Student: The target is an HTH asnC-type domain-containing protein from Sphaerotilaceae.

Target sequence: MDSTSASAVTAPAPASLDDIDRRIVDALQRQGRMTFDELAGQVQLSASAVLRRVRRLEESGVIVGYSAIVPPQRLGLTVTALIELRLEPGPAAAHALAGALQDWPEVVECLRLGCDPSRYQLKVISADLAQHGRFMTERLQTLPGLRDCHARFVLEQLRTGRSGPAA

Starting minibinder: MLYELIIRKNGKVVERRRFDLDNYDESYMINIEGTSVFLLVFEGKVYYLAGKKLSELKPNEKVEIKKDIEVLNLEV

This is the structural model for those sequences.
Amino acid sequence: MDSTSASAVTAPAPASLDDIDRRIVDALQRQGRMTFDELAGQVQLSASAVLRRVRRLEESGVIVGYSAIVPPQRLGLTVTALIELRLEPGPAAAHALAGALQDWPEVVECLRLGCDPSRYQLKVISADLAQHGRFMTERLQTLPGLRDCHARFVLEQLRTGRSGPAA
Amino acid sequence: MLYELIIRKNGKVVERRRFDLDNYDESYMINIEGTSVFLLVFEGKVYYLAGKKLSELKPNEKVEIKKDIEVLNLEV
Repeated sequence: MDSTSASAVTAPAPASLDDIDRRIVDALQRQGRMTFDELAGQVQLSASAVLRRVRRLEESGVIVGYSAIVPPQRLGLTVTALIELRLEPGPAAAHALAGALQDWPEVVECLRLGCDPSRYQLKVISADLAQHGRFMTERLQTLPGLRDCHARFVLEQLRTGRSGPAA
Repeated sequence: MLYELIIRKNGKVVERRRFDLDNYDESYMINIEGTSVFLLVFEGKVYYLAGKKLSELKPNEKVEIKKDIEVLNLEV
């Protein structure tokens, strides 16, 4: 029942990751289906000790989930576009974008850029160029405060991203 | 610079872009008085969206995308 934004400000910070936690996170970023026995071998702990650490990392929000990595082409999705857009300044346009993203599964990434707070970059996956065009004219057009947008196409992905090195 | 895209509203130029076909694969959405105009430059050709289909806008051709809005593809 309590909505306590002030209480969240005063809550103690969670404990930092130790070296073993970082090695576990790094290994799971490479292979999310690694077993506790395999992890235990890599970090030189018992499987039960690794289980407790992984559970804590999951419960504390350090590990928020696991997912399959599927090349879009295997799903018939042949166009990847990086769309830069500008919105009117202020929280209303930003909130509208955030809400709309919940209904736009073709948007696989949305970043707010730091040197211009009105500027965002979307990574959008489409079946073909016509669908790309319809995404821009039928979905992006609905954003209140949209000032402009411009897309460039990804021709090759030279490296698949991770969250980053943990160790 | 081989081509120039010109958008006119009621006969007046409202947007002009020059491009080099060897260096451009990109798309734009431009709002002109409440109308969204989608243009795509891809593999040396220019396309526009007519309803739900892409159509080529050939060199030195113009098309009326919506009432009073036309797009020209001029070979320079």

All structures and outcomes here come from computational prediction, so real binding may differ.

What does Leu54→Ala do? The binder's Leu54, on strand 6, rests against the target's helical Leu129 and Ala130.

Tutor: That mutant is predicted to bind worse than the starting design, which remains our reference. It has no reliable pose, but alanine is probably too short to cover this hydrophobic patch.

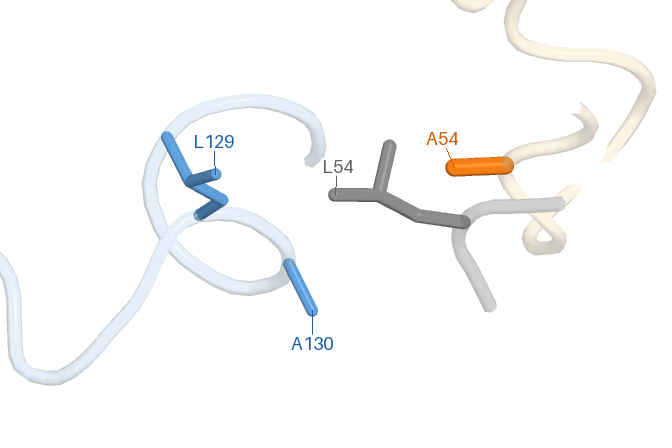
Leu54→Ala beside the target's Leu129 and Ala130, with the old side chain gray, the new one orange and target residues blue. In every panel, a dashed line is a polar contact in that particular model; only those that persist from model to model count as bonds in the text.

Student: What about Glu26→Arg, Lys52→Arg and Leu54→Val together? Glu26, on strand 3, hydrogen-bonds to the target's His150 and forms a salt bridge with its Arg152. Lys52, in a loop, contacts the target's Arg134.

Tutor: A weaker binder is expected, and its placement is uncertain. Arg26 could repel Arg152, and valine shortens position 54, but we cannot separate these effects.

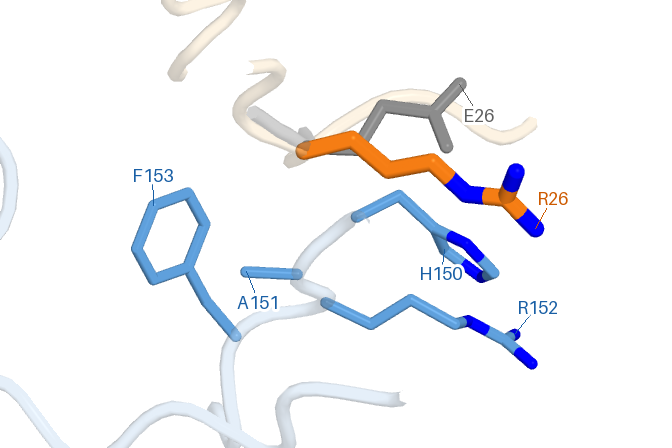
Glu26→Arg near the target's His150 and Arg152.

Student: And Phe38→Lys? That strand 4 ring lies against the target's His132, Gly133, Met136 and Thr137.

Tutor: It is predicted to bind far worse, with no dependable pose. Gly133 has no side chain, leaving room on the helix for a flat ring. Lysine probably fits less well and brings a charge that is costly to bury.

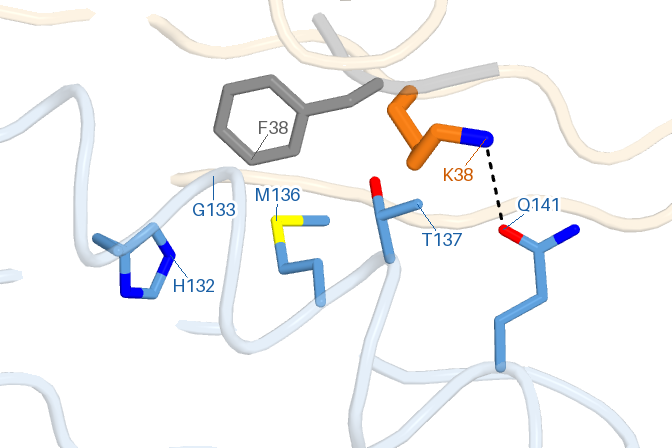
Phe38→Lys near the target's His132, Gly133, Met136 and Thr137.

Student: How does Leu54→Thr fare, back beside the target's Leu129 and Ala130?

Tutor: This mutant is expected to be a weaker binder. Its contacts are uncertain, but threonine, like alanine, lacks leucine's reach and offers less hydrophobic surface.

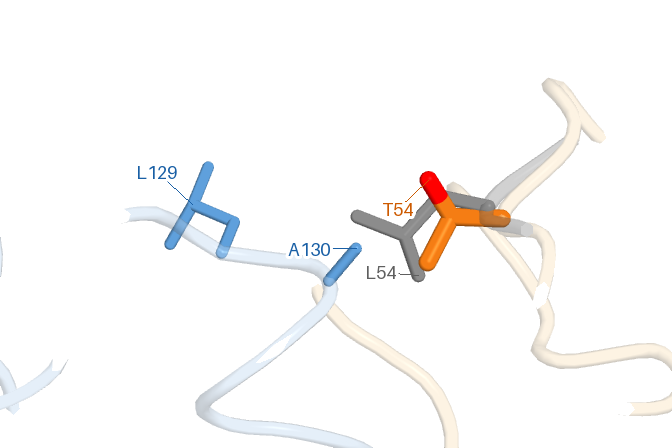
Leu54→Thr overlaid on the reference's pose, beside the target's Leu129 and Ala130.

Student: What of Lys52→Trp? The lysine lies along the target's Arg134, sharing a hydrogen bond that involves backbone, although both are positively charged.

Tutor: The prediction is that it binds worse, and no clear pose emerges. Removing the like charge is evidently not enough; a bulky, rigid ring may suit this polar spot poorly.

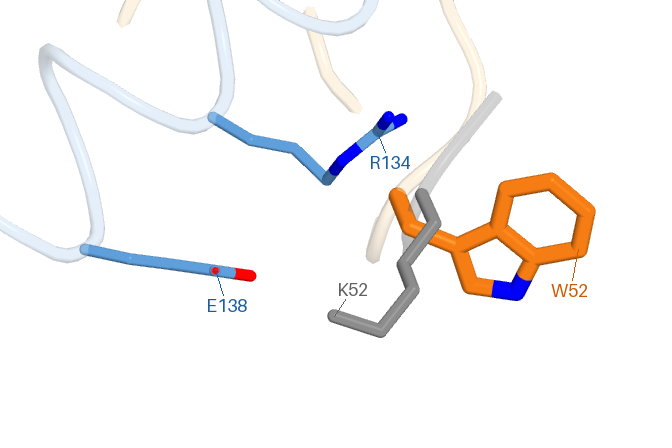
Lys52→Trp near the target's Arg134 and Glu138.

Student: Suppose we combine Tyr28→Phe, Phe42→Tyr and Leu49→Phe. On the target, Tyr28 touches His150, Phe42 touches Leu129 and Phe153, and Leu49, from strand 5, touches Gly133 and Arg134.

Tutor: Predicted binding is about the same, so the reference stays. Positions 28 and 42 keep their partners, while Phe49 touches only Gly133. The binder's Asp25 gains a backbone hydrogen bond to the target's Phe153, but Phe38 loses His132 and Lys52 loses its bond and packing with Arg134. Gains and losses may cancel.

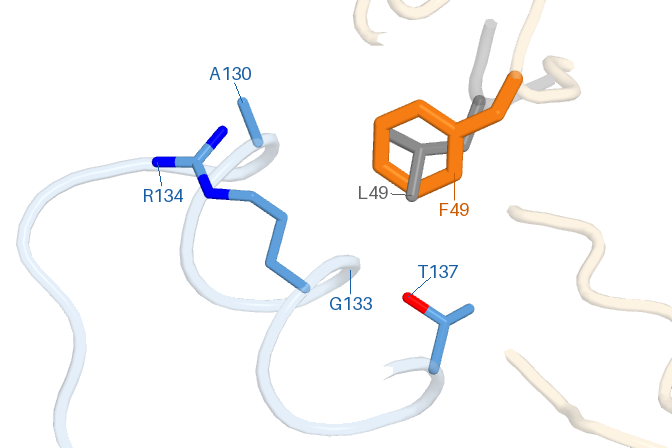
Leu49→Phe near the target's Gly133 and Arg134.

Student: What happens with Asp25→Asn? This loop residue only grazes the target's Arg152, Phe153 and Leu155.

Tutor: The mutant is predicted to bind better and becomes the reference. Asn25 makes a backbone hydrogen bond with Phe153 and nestles against Phe153 and Leu155, although Met29 loses the target's Leu140 and Phe38 loses His132. A neutral amide probably sits more comfortably than a carboxylate beside hydrophobic groups.

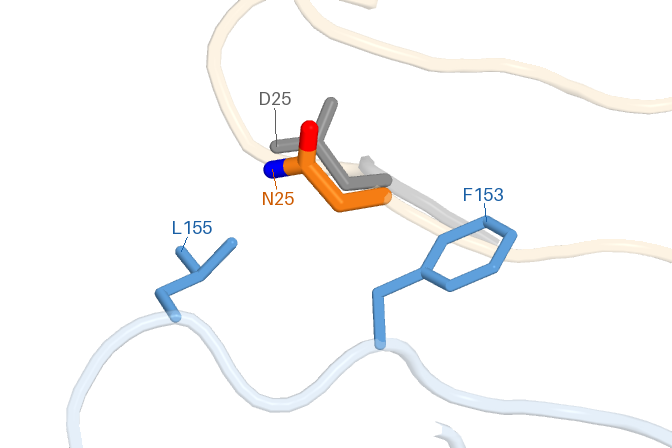
Asp25→Asn beside the target's Phe153 and Leu155.

Student: And Glu26→Pro, replacing the glutamate that engages the target's His150 and Arg152?

Tutor: We should expect a much weaker binder, with no trustworthy pose. Proline removes the charge and probably distorts strand 3, which pairs with the target's own strand.

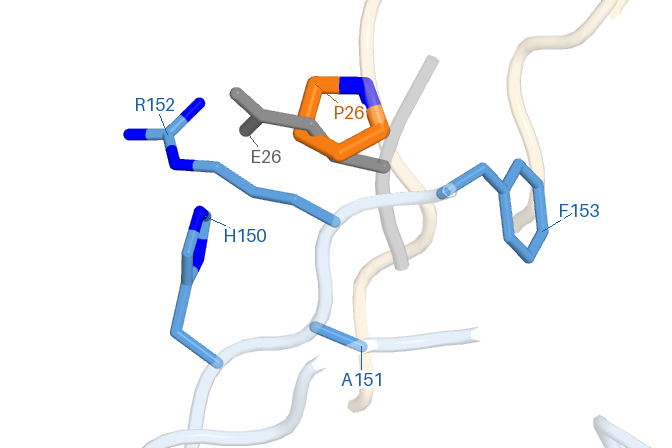
Glu26→Pro near the target's His150 and Arg152.

Student: What does Leu49→Met do? In the current reference, Leu49 touches the target's Gly133 and Thr137.

Tutor: This one is expected to be a stronger binder, so Met49 joins Asn25 in the reference. It contacts Gly133 and Arg134. Its flexible, unbranched chain may follow the helix surface better than leucine or phenylalanine does.

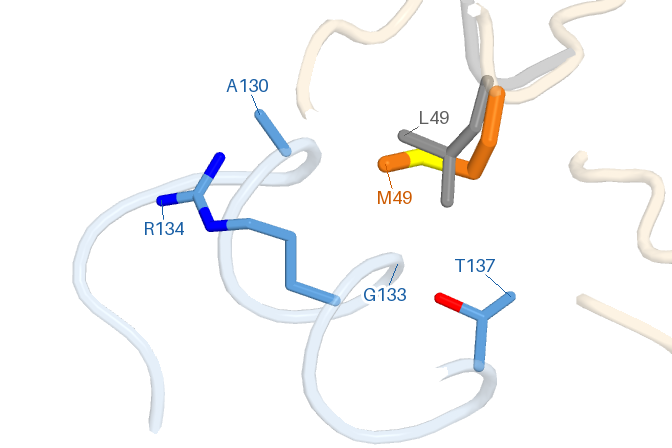
Leu49→Met near the target's Gly133, Arg134 and Thr137.

Student: How about Asn25→Pro, where asparagine bonds to the target's Phe153 backbone and touches Leu155?

Tutor: It is predicted to bind much worse. Pro25 still touches Phe153 but loses the hydrogen bond and Leu155, and other contacts shift across the interface. Proline has no backbone NH and restricts the loop, either of which could spoil the pairing.

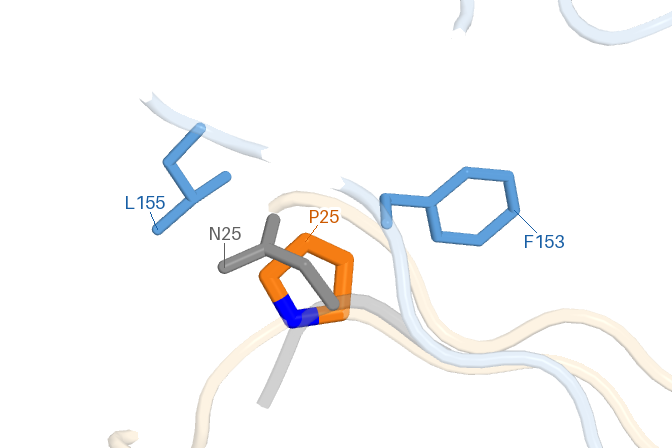
Asn25→Pro beside the target's Phe153 and Leu155.

Student: What about Ser27→Leu on strand 3? The serine hydrogen-bonds to the target's His132, pairs with its Ala151 backbone and touches Phe153.

Tutor: A far weaker binder is expected, and its pose is unresolved. Leucine cannot replace the hydroxyl's hydrogen bond, and its bulk may push the paired strands apart.

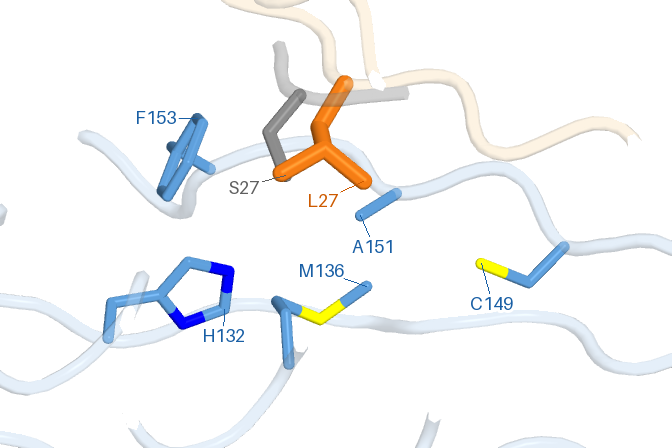
Ser27→Leu among the target's His132, Ala151 and Phe153.

Student: And the reversal Asn25→Asp, beside the target's Phe153 and Leu155, now with Met49 present?

Tutor: That is predicted to bind worse. Asp25 keeps the backbone bond and contact with Phe153 but loses Leu155. So asparagine's advantage probably goes beyond that bond, to how a neutral side chain packs here.

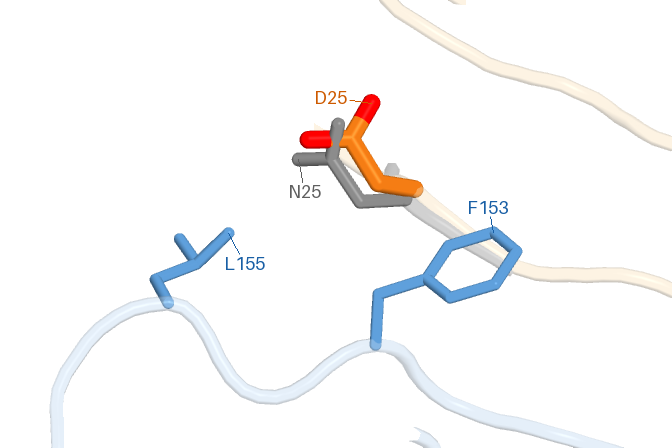
Asn25→Asp beside the target's Phe153 and Leu155.

Student: Consider Phe38→Arg, Phe42→Met and Leu54→Ile. Phe38 covers the target's Gly133, Met136 and Thr137, Phe42 its Leu129 and Phe153, and Leu54 its Leu129 and Ala130.

Tutor: Together they are expected to make a much weaker binder, with no reliable placement. A charge at 38 is a plausible cause, given the lysine mutant, but the other substitutions may contribute.

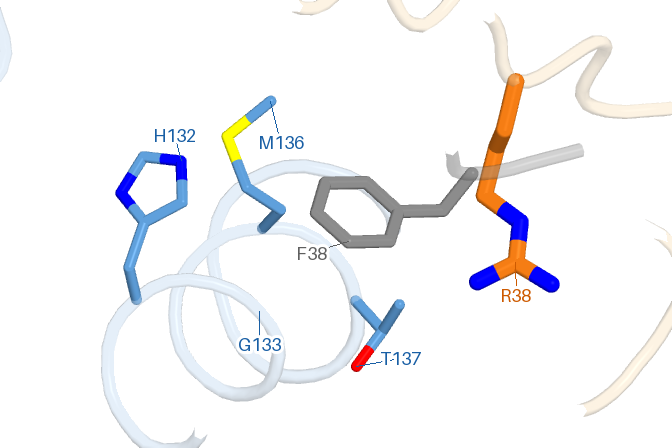
Phe38→Arg near the target's Gly133, Met136 and Thr137.

Student: What of Asn25→Asp, Tyr28→Ser and Met49→Gln? The old residues touch the target's Phe153 and Leu155, its His150, and its Gly133 and Arg134, respectively.

Tutor: This mutant is predicted to bind far worse, and its contacts are unclear. Asp25 alone is already unfavorable. The larger drop suggests a further cost from the smaller Ser28, the more polar Gln49, or both.

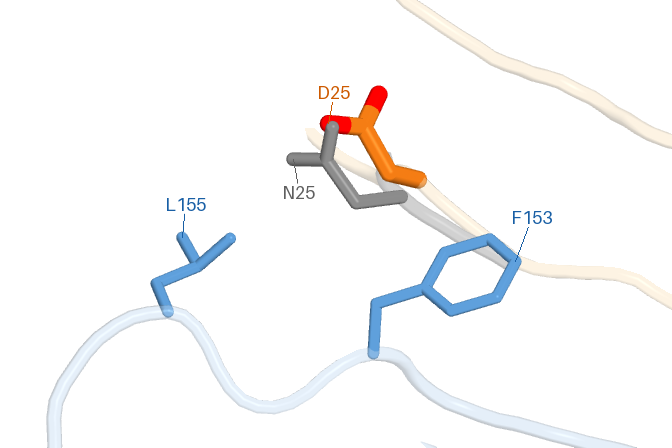
Asn25→Asp by the target's Phe153 and Leu155.

Student: How does Met29→Leu fare? Met29, on strand 3, lies against the target's Met136, Thr137 and Gln141.

Tutor: Expected binding is essentially unchanged, and the reference keeps methionine. Leu29 trades Thr137 for Leu140 and Cys149, pairing with the Cys149 backbone, while the binder's Ser36 gains a hydrogen bond to Gln141. Either hydrophobic side chain seems to fill this space.

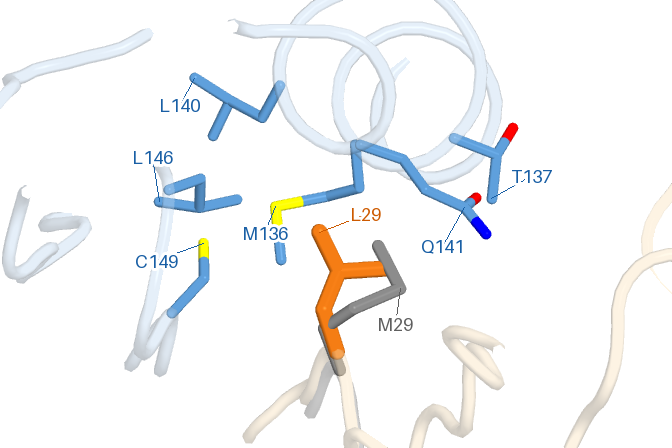
Met29→Leu among the target's Met136, Thr137, Leu140, Gln141 and Cys149.

Student: And Glu26→Tyr, Ser36→Gln and Leu40→Arg? Glu26 engages the target's His150 and Arg152. On strand 4, Ser36 touches its Gln141, and Leu40 its Leu129 and Phe153.

Tutor: The combination is predicted to bind much worse, without a convincing pose. It removes the acid beside Arg152 and puts a charge into a hydrophobic patch. Either could hurt, but no substitution can be singled out.

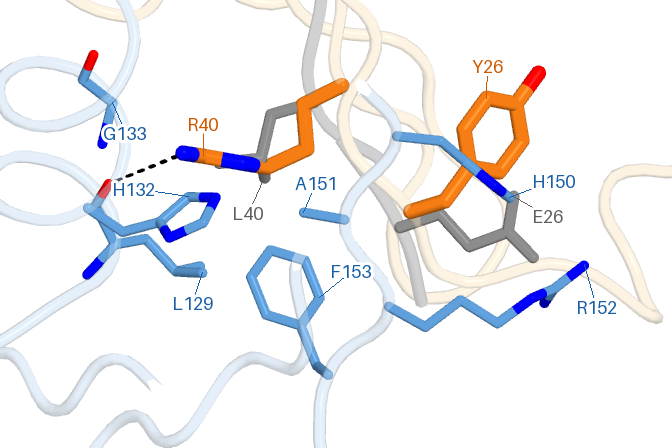
Glu26→Tyr and Leu40→Arg near the target's Leu129, His150, Arg152 and Phe153.

Student: What about Tyr28→Asn, Ser36→Met and Lys52→Arg? Tyr28 touches the target's His150 and Ser36 its Gln141. Lys52 contacts its Arg134 and, in this reference, forms a salt bridge with Glu138.

Tutor: A stronger binder is expected, and all three substitutions enter the reference. Asn28 only brushes Cys149 and His150, Met36 lies against Gln141, and Arg52 keeps lysine's interactions despite the nearby positive charge of Arg134. The contacts do not clearly explain the gain, and no single substitution can be credited.

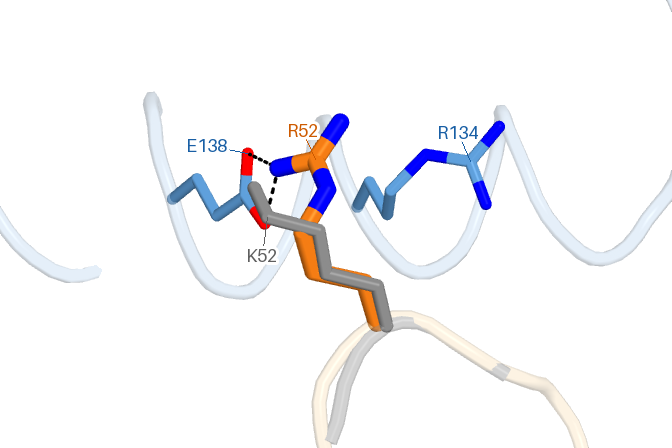
Lys52→Arg near the target's Arg134 and Glu138.

Student: Which design is best overall?

Tutor: That mutant, carrying Asn25, Asn28, Met36, Met49 and Arg52. It is predicted to bind far better than the starting design, with a confidently modelled interface.

Its sequence: MLYELIIRKNGKVVERRRFDLDNYNESNMINIEGTMVFLLVFEGKVYYMAGRKLSELKPNEKVEIKKDIEVLNLEV

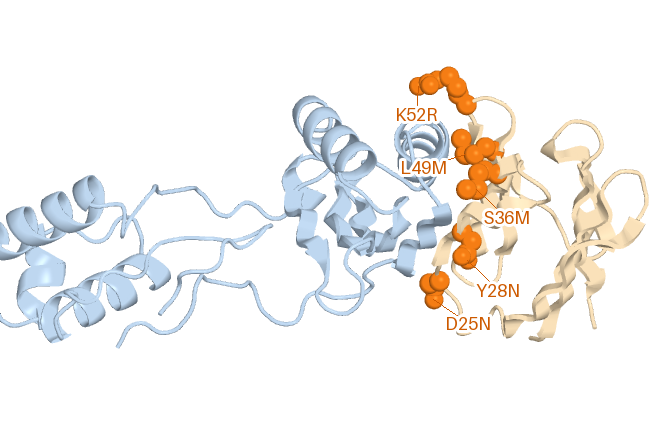
The final complex, with the target pale blue, the binder pale orange and side chains that differ from the start as orange spheres.

Student: So what does this target want from a binder?

Tutor: The predictions favor a binder that pairs its backbone at positions 25, 27 and 29 with the target's Phe153, Ala151 and Cys149. Along that edge they favor neutral Asn25 beside Leu155, Glu26 near Arg152, a small Ser27 bonding to His132, and methionine or leucine at 29. Glu26's salt bridge is absent from the final model, so its charge may not be essential.

Over the target's helix and Phe153, they favor hydrophobic cover from Phe38, Leu40, Phe42, Met49 and Leu54, though 40 and 42 change only in combinations. Position 52 seems to suit a long, basic side chain near Glu138, while 28 and 36 appear to allow some variety.

The predictions disfavor proline at 25 or 26, aspartate at 25, bulk at 27, positive charge at 38, tryptophan at 52 and short side chains at 54.